# Designing a minibinder against an archaeal HEPN domain protein

The target was a HEPN domain protein from Archaea, possibly one domain of a longer chain. Its site lay mostly on helices, where hydrophobic side chains mixed with polar and charged ones.

Target sequence: MSIKDLEKEGLIRRLPIDKIKVKDSFRLAERDIKTSRGLIKEDPDWAFSIAYNAILQAGRALMFSHGYRPVGKAQHVSVIRFVETSLSHEVSKAVTTFDMMRRKRHRAVYDTAGSISTLEAKNAITRAEELLEKIRTKLKENGFLEK

Starting minibinder, 75 residues: SRERAEVRRALMRLYIEAVDSEQPALNGGVAEELAAAFSRLLELAKSGVSAEELVRGYREKGMTVPEIAQAILRR

Co-folded model of the target and the binder:
């Protein structure tokens, strides 16, 4: 499976690289993950959902850094697939967590059934931070982030 | 609580709509702004205000998510 395969499937489209857009998207992810950690005690469901968005924004930053944008009706899935393809085996556990968070976030918002526990929110945020760090390293290696 | 769940649903729908829009530059502060509005909207809901009806009313006026968050904070 390759990035070209994702393009052929209509999940991503070429986009001229904009270093500012890459940097801004990643900085938003860092801001949101901080916000989510500060909310765990107040509302774990909210904290969990914001952490999911942080991962999504970091994944978008990675995609933008490769000259692509997500397309289609399931753009979140496009981002998940891109991160899995781009970072391969070293992030397979984190990608599994990202997909699980996508599914649980929908239930936490639209269903009245049980919600995210404090422990689940903490674990999800920790794994989100691990994924953000791997993406940060890649972006630094490719000249999109300083230091 | 029932009030907390109502507030969470109302604000999370706004958040998801903002995140899913194609205006990423405008979405940068939305999570923080809605998180700040959460406690205030919960106070209003506990006092008898319907969080869903309040947010719907703001949406029907064409207000943006940041504008709605600020409106809640000012009540």
């Amino acid at each position: 499976m390759s990035i070209k395969d994702l393009e052929k499937e209509g999940l991503i489209r070429r986009l001229p690289i904009d270093k500012i857009k890459v940097k801004d998207s990643f900085r938003l992810a860092e801001r949101d993950i901080k916000t989510s950690r500060g909310l765990i005690k107040e509302d774990p469901d909210w904290a969990f959902s914001i952490a999911y968005n942080a991962i999504l924004q970091a994944g978008r930053a990675l995609m933008f850094s490769h000259g692509y944008r997500p397309v289609g009706k399931a753009q979140h899935v496009s981002v998940i697939r891109f991160v899995e393809t781009s970072l391969s085996h070293e992030v397979s556990k984190a990608v599994t967590t990202f997909d699980m968070m996508r599914r649980k976030r929908h239930r936490a918002v639209y269903d009245t059934a049980g919600s995210i526990s404090t422990l689940e929110a903490k674990n999800a945020i920790t794994r989100a931070e691990e994924l953000l760090e791997k993406i940060r390293t890649k972006l630094k290696e490719n000249g999109f982030l300083e230091k | 609580s029932r009030e907390r769940a109502e507030v969470r649903r109302a604000l999370m729908r706004l958040y998801i709509e903002a995140v899913d829009s194609e205006q990423p530059a405008l979405n940068g502060g939305v999570a923080e702004e809605l998180a700040a509005a959460f406690s205030r909207l919960l106070e209003l809901a506990k006092s008898g205000v319907s969080a869903e009806e309040l947010v719907r009313g703001y949406r029907e006026k064409g207000m943006t998510v940041p504008e709605i968050a600020q409106a809640i904070l000012r009540r």

The binder faced this site with its first two helices and the loop between them. Each step altered the parent, meaning the best design so far. All structures and outcomes were computed, and none was confirmed by experiment.

## Tyr15→Lys

Lysine replaced Tyr15 in binder helix 1, which lay against target Ile50 and Asn53 and hydrogen-bonded to the latter. The substitution was predicted to destabilize the complex and was dropped. No reliable binding arrangement emerged, though a charge beside hydrophobic Ile50 may have been costly.

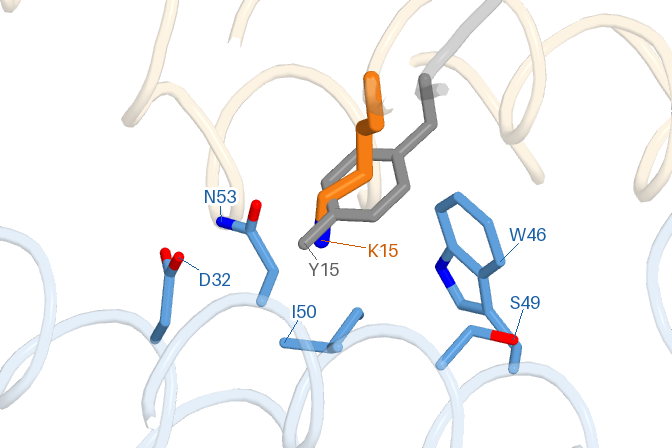
Tyr15→Lys near target Trp46, Ile50 and Asn53, with the old side chain gray, the new one orange and target residues blue. Only one of the repeated predictions is pictured each time, with dashes for its possible hydrogen bonds; the description keeps to bonds found in a majority of the models.

## Ala35→Ser

Ala35 in binder helix 2, which touched target Leu39, became serine. This was predicted to stabilize the complex greatly, and the variant became the parent. Ser35 kept that contact and added a hydrogen bond to target Trp46, while binder Val19 reached target Gln57. The small hydroxyl probably gave the tryptophan a polar partner without crowding it.

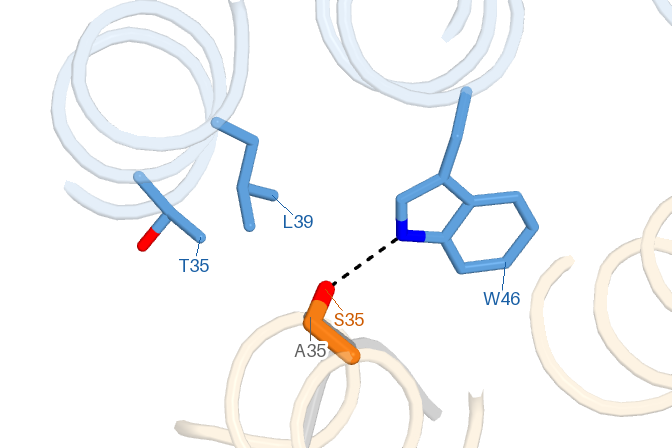
Ala35→Ser with target Thr35, Leu39 and Trp46.

## Arg2→Glu and Ser35→Ala

Arg2 in binder helix 1, which had no lasting target contact, became glutamate, while Ser35, the partner of target Leu39 and Trp46, returned to alanine. A large destabilization was predicted, so the parent stayed. Glu2 also found no partner, and the hydrogen bond to Trp46 vanished. Given the previous step, losing the serine was the likelier cause.

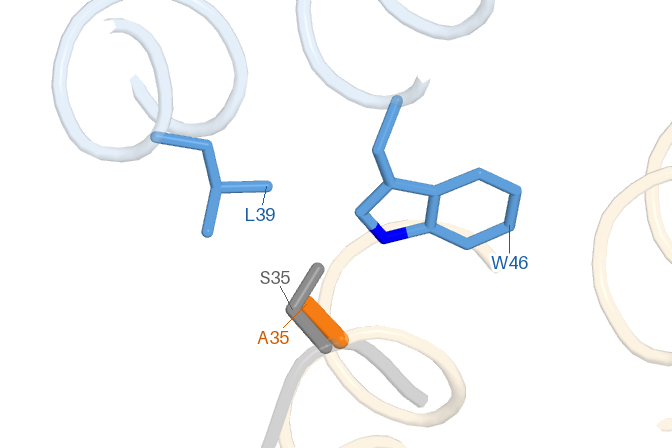
Ser35→Ala beside target Leu39 and Trp46.

## Pro24→Ala and Ala25→Ser

In the binder loop, alanine replaced Pro24, which rested on target Asp24, Ser25 and Leu28, and serine replaced Ala25, which touched target Asp24. Predicted stability hardly moved, and neither substitution was kept. Both positions lost their contacts, but gains elsewhere, including a salt bridge from binder Glu22 to target Lys21, may have compensated.

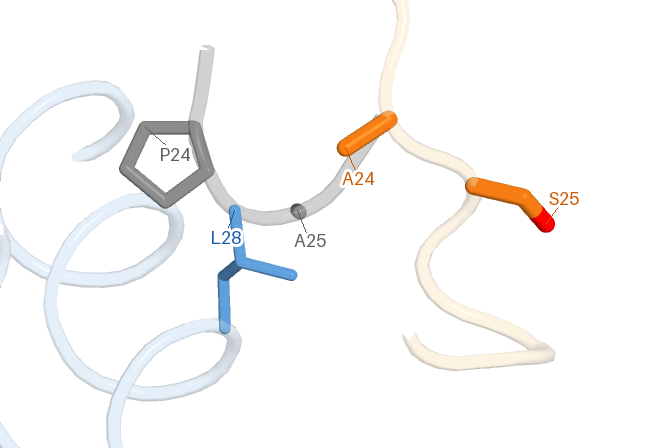
Pro24→Ala and Ala25→Ser near target Leu28, with the old binder overlaid on the new pose.

## Arg4→Tyr

Tyrosine took the place of Arg4 in binder helix 1, which formed a salt bridge with target Asp43. The complex was predicted to be less stable, and arginine stayed. Tyr4 hydrogen-bonded to Asp43, but a neutral hydroxyl was probably a poor substitute for a complementary charge.

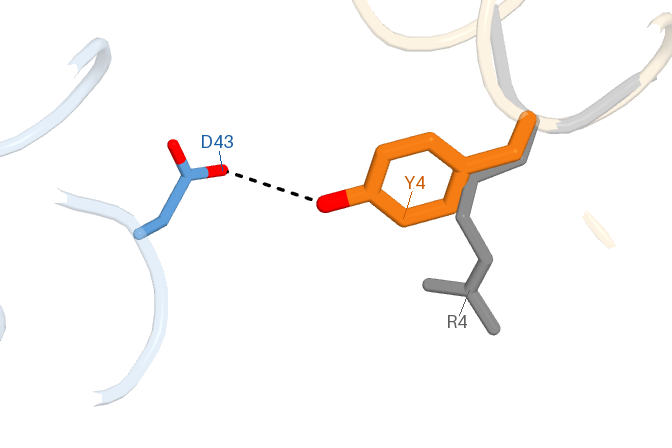
Arg4→Tyr beside target Asp43, with the old binder overlaid on the new pose.

## Arg8→Ile

One helical turn along, binder Arg8 paired with target Asp43 and lay against Asp45 and Trp46. Changing it to isoleucine was predicted to destabilize the complex, and the parent was retained. Ile8 touched target Trp46 and Val109, but this hydrophobic packing apparently did not repay the lost salt bridge.

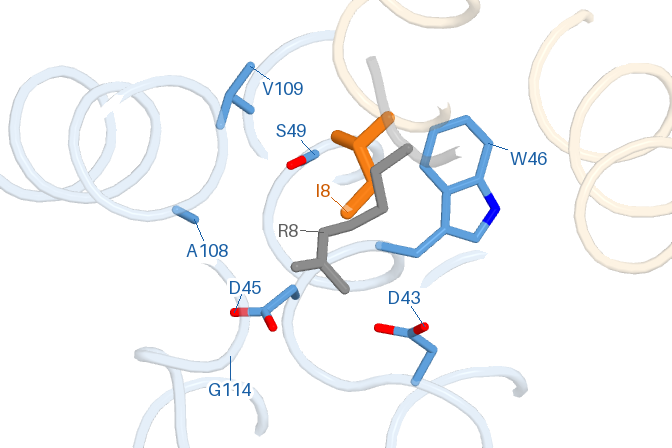
Arg8→Ile among target Asp43, Asp45, Trp46 and Val109.

## Ala5→Ile and Met12→Phe

In binder helix 1, isoleucine replaced Ala5, which touched target Thr112, and phenylalanine replaced Met12, which sat on target Trp46, Ser49 and Val109. The pair was predicted to be roughly neutral and was set aside. Phe12 additionally reached target Asn53 and Arg105, whereas Ile5 held no steady contact and binder helix 2 lost some packing. Gains and losses may have cancelled.

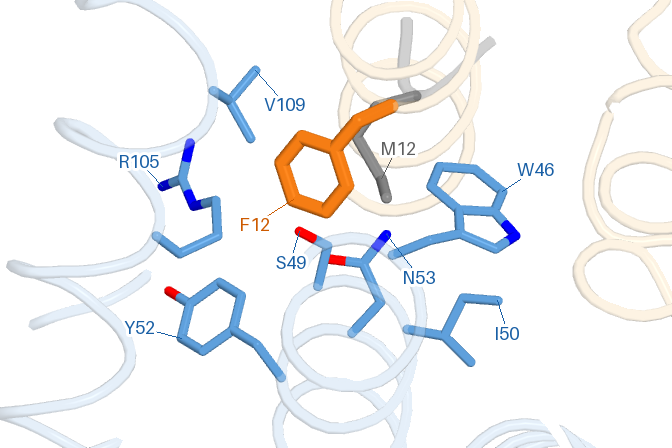
Met12→Phe with target Trp46, Ser49, Asn53, Arg105 and Val109.

## Ala31→Glu

Ala31 in binder helix 2, nestled against target Ile50, became glutamate. The prediction was a destabilized complex, so alanine remained. Glu31 still touched Ile50 but sat close to target Asp32, and the binder shifted, losing its Arg4 salt bridge. Repulsion between the carboxylates was a likely cause.

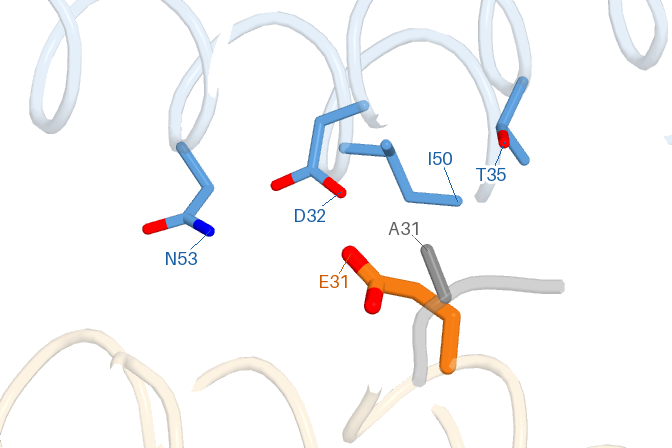
Ala31→Glu near target Asp32, Thr35 and Ile50.

## Arg8→Glu and Tyr15→Trp

Binder Arg8, salt-bridged to target Asp43, became glutamate. Tryptophan replaced binder Tyr15, which in this parent hydrogen-bonded to target Asp32 and touched Ile50 and Asn53. Together they were predicted to destabilize the complex severely and were discarded. The binder could not be placed with confidence. Charge reversal beside acidic residues and the bulkier ring were both plausible causes.

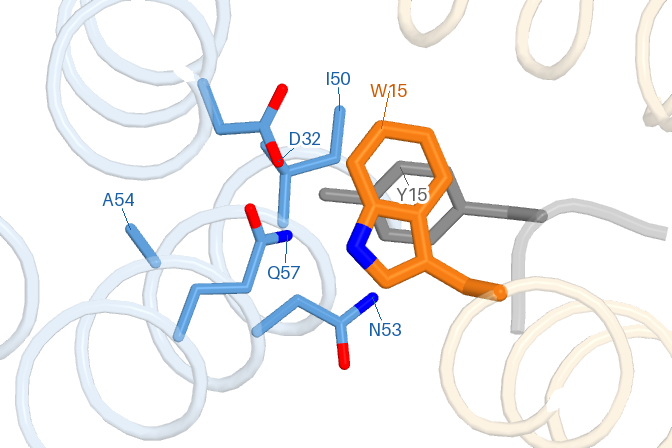
Tyr15→Trp with target Asp32, Ile50, Asn53 and Gln57.

## Met12→Asn

Asparagine replaced binder Met12 over target Trp46, Ser49 and Val109. This left predicted stability about the same, and methionine was retained. Asn12 hydrogen-bonded to Ser49 and still touched the other two, but the binder shifted and its Arg4 and Leu11 lost contacts. New packing, including binder Arg13 on target Val109 and Tyr110, perhaps offset those losses.

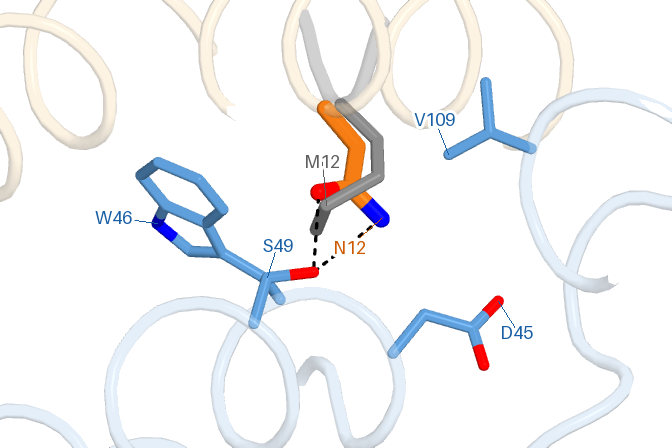
Met12→Asn near target Trp46, Ser49 and Val109, with the old binder overlaid on the new pose.

## Ala31→Glu and Ser35→Asn

In binder helix 2, Ala31, next to target Ile50, became glutamate, and Ser35, which engaged target Leu39 and Trp46, became asparagine. Predicted stability fell sharply, and the parent stood. There was no dependable structure to inspect. Glu31 had been unfavorable alone, and the larger drop suggested that Asn35 added to the damage.

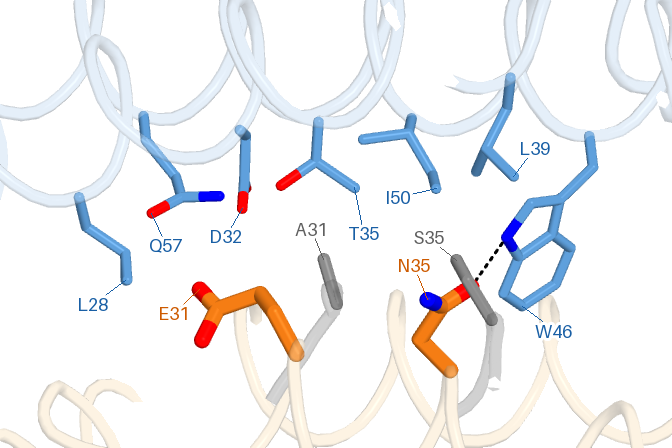
Ala31→Glu and Ser35→Asn with target Asp32, Leu39, Trp46 and Ile50.

## Leu11→Phe

Leu11 in binder helix 1, which leaned on target Trp46, became phenylalanine. This was predicted to destabilize the complex strongly and was rejected. With no trustworthy placement, contacts could not explain the result, although the rigid ring may not have fitted the leucine's space.

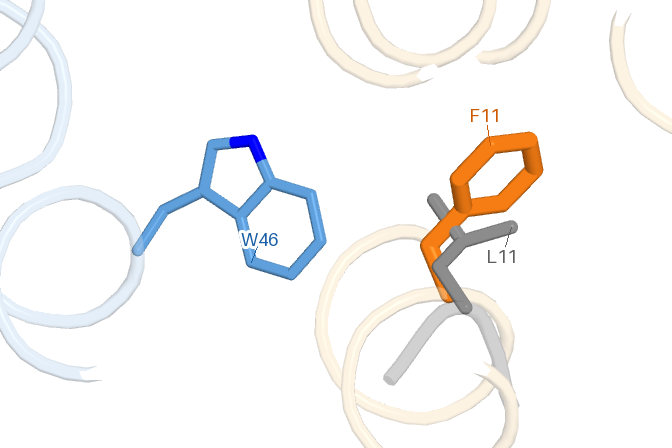
Leu11→Phe beside target Trp46.

## Ile16→Phe and Ala69→Val

Phenylalanine replaced Ile16 in binder helix 1, which only grazed target Asn53 and Arg105, and valine replaced Ala69 in helix 4, which had no steady target contact. Essentially no change in stability was predicted, and neither was carried forward. Phe16 met target Tyr52, Asn53, Leu56, His76 and Arg105, while Val69 stayed unengaged. Packing lost at binder Pro24, Ser35 and Phe38 may have absorbed any benefit.

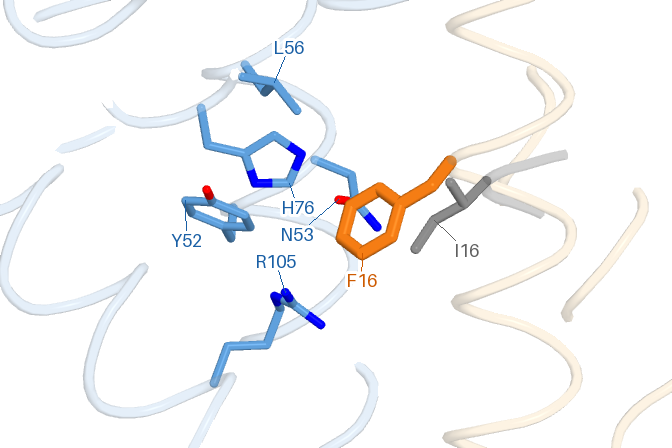
Ile16→Phe among target Tyr52, Asn53, Leu56, His76 and Arg105.

## Met12→Tyr

Binder Met12, still resting on target Trp46, Ser49 and Val109, became tyrosine. The substitution was predicted to stabilize the complex and gave a new parent. Tyr12 kept those contacts, reached target Arg105 and hydrogen-bonded to target Asn53. A broad ring with a polar tip seemed to suit this partly polar surface.

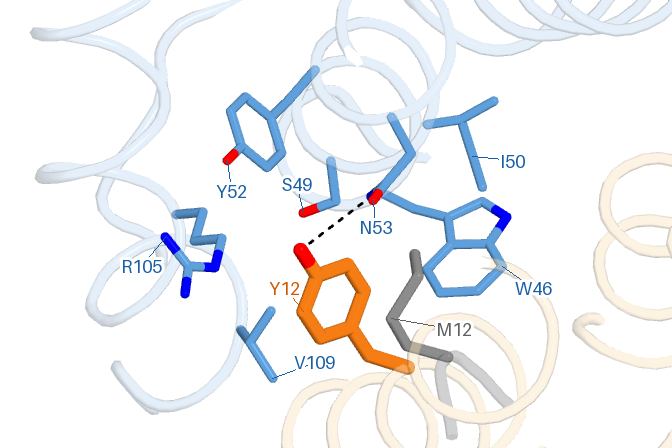
Met12→Tyr with target Trp46, Ser49, Asn53, Arg105 and Val109.

## Tyr12→Phe and Glu32→Gln

Binder Tyr12, hydrogen-bonded to target Asn53, became phenylalanine, while Glu32 in binder helix 2, which brushed target Arg31 and Thr35, became glutamine. Destabilization was predicted, and both were dropped. Phe12 lost the hydrogen bond and the contact with target Arg105, and Gln32 settled against Thr35. The missing hydroxyl, the lost charge near Arg31, or both could have been responsible.

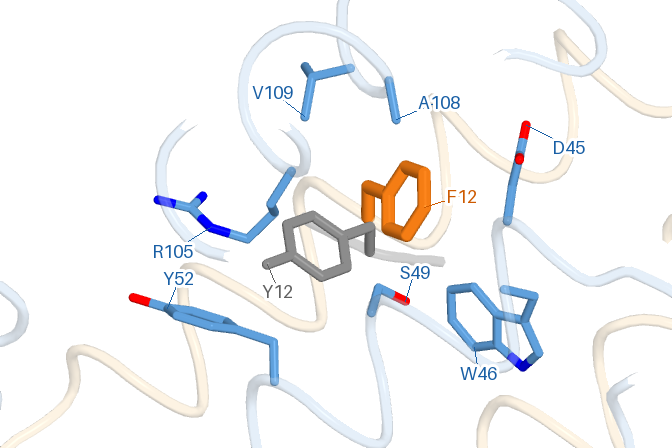
Tyr12→Phe near target Trp46, Ser49, Arg105 and Val109.

## Tyr15→Leu and Asn27→Gln

Leucine replaced binder Tyr15, which hydrogen-bonded to target Asp32 and covered Ile50 and Asn53. In the binder loop, glutamine replaced Asn27, which scarcely reached target Leu28. The pair was predicted to stabilize the complex and was kept. Leu15 preserved the packing without the hydrogen bond, while Gln27 lay against Leu28 and hydrogen-bonded to target Gln57. Binder Val19 and Glu22 also engaged target Arg60. Leucine's hydrophobic fit and glutamine's longer reach may each have helped, but neither was tested alone.

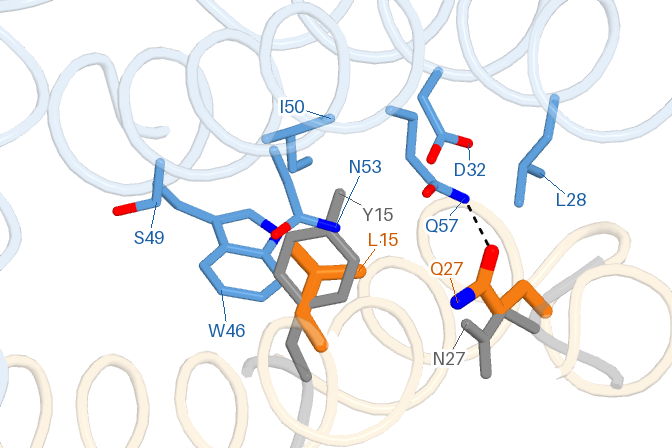
Tyr15→Leu and Asn27→Gln with target Leu28, Asp32, Ile50, Asn53 and Gln57.

## The resulting design

The best design carried Met12→Tyr, Tyr15→Leu, Asn27→Gln and Ala35→Ser. Its complex was predicted to be far more stable than the starting one, with a confidently modelled interface.

Final sequence: SRERAEVRRALYRLLIEAVDSEQPALQGGVAEELSAAFSRLLELAKSGVSAEELVRGYREKGMTVPEIAQAILRR

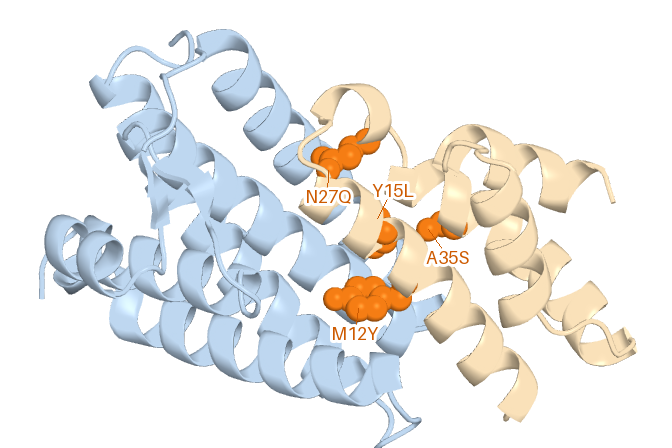
The whole final complex, with the target pale blue, the binder pale orange and side chains that differ from the start as orange spheres.

## What this target wants from a binder

The predictions favored a close fit around target Trp46 and Ile50, supplied by binder Leu11, Leu15, Ala31, Leu34 and Phe38. The clearest single gain came from serine at binder position 35, whose hydroxyl bonded to Trp46. Tyrosine did best at binder position 12, although its hydrogen bond to target Asn53 was absent from the final model, so packing may have mattered as much. Toward the edges, the predictions favored arginines at binder positions 4 and 8 facing the acidic patch of target Asp43 and Asp45 and, in combination with Leu15, a glutamine at position 27 reaching target Gln57.

They disfavored removing either arginine, placing lysine at binder position 15, putting glutamate at 31 beside target Asp32, and enlarging Leu11 to phenylalanine. Extra contacts at one position did not reliably improve predicted stability when others were lost elsewhere.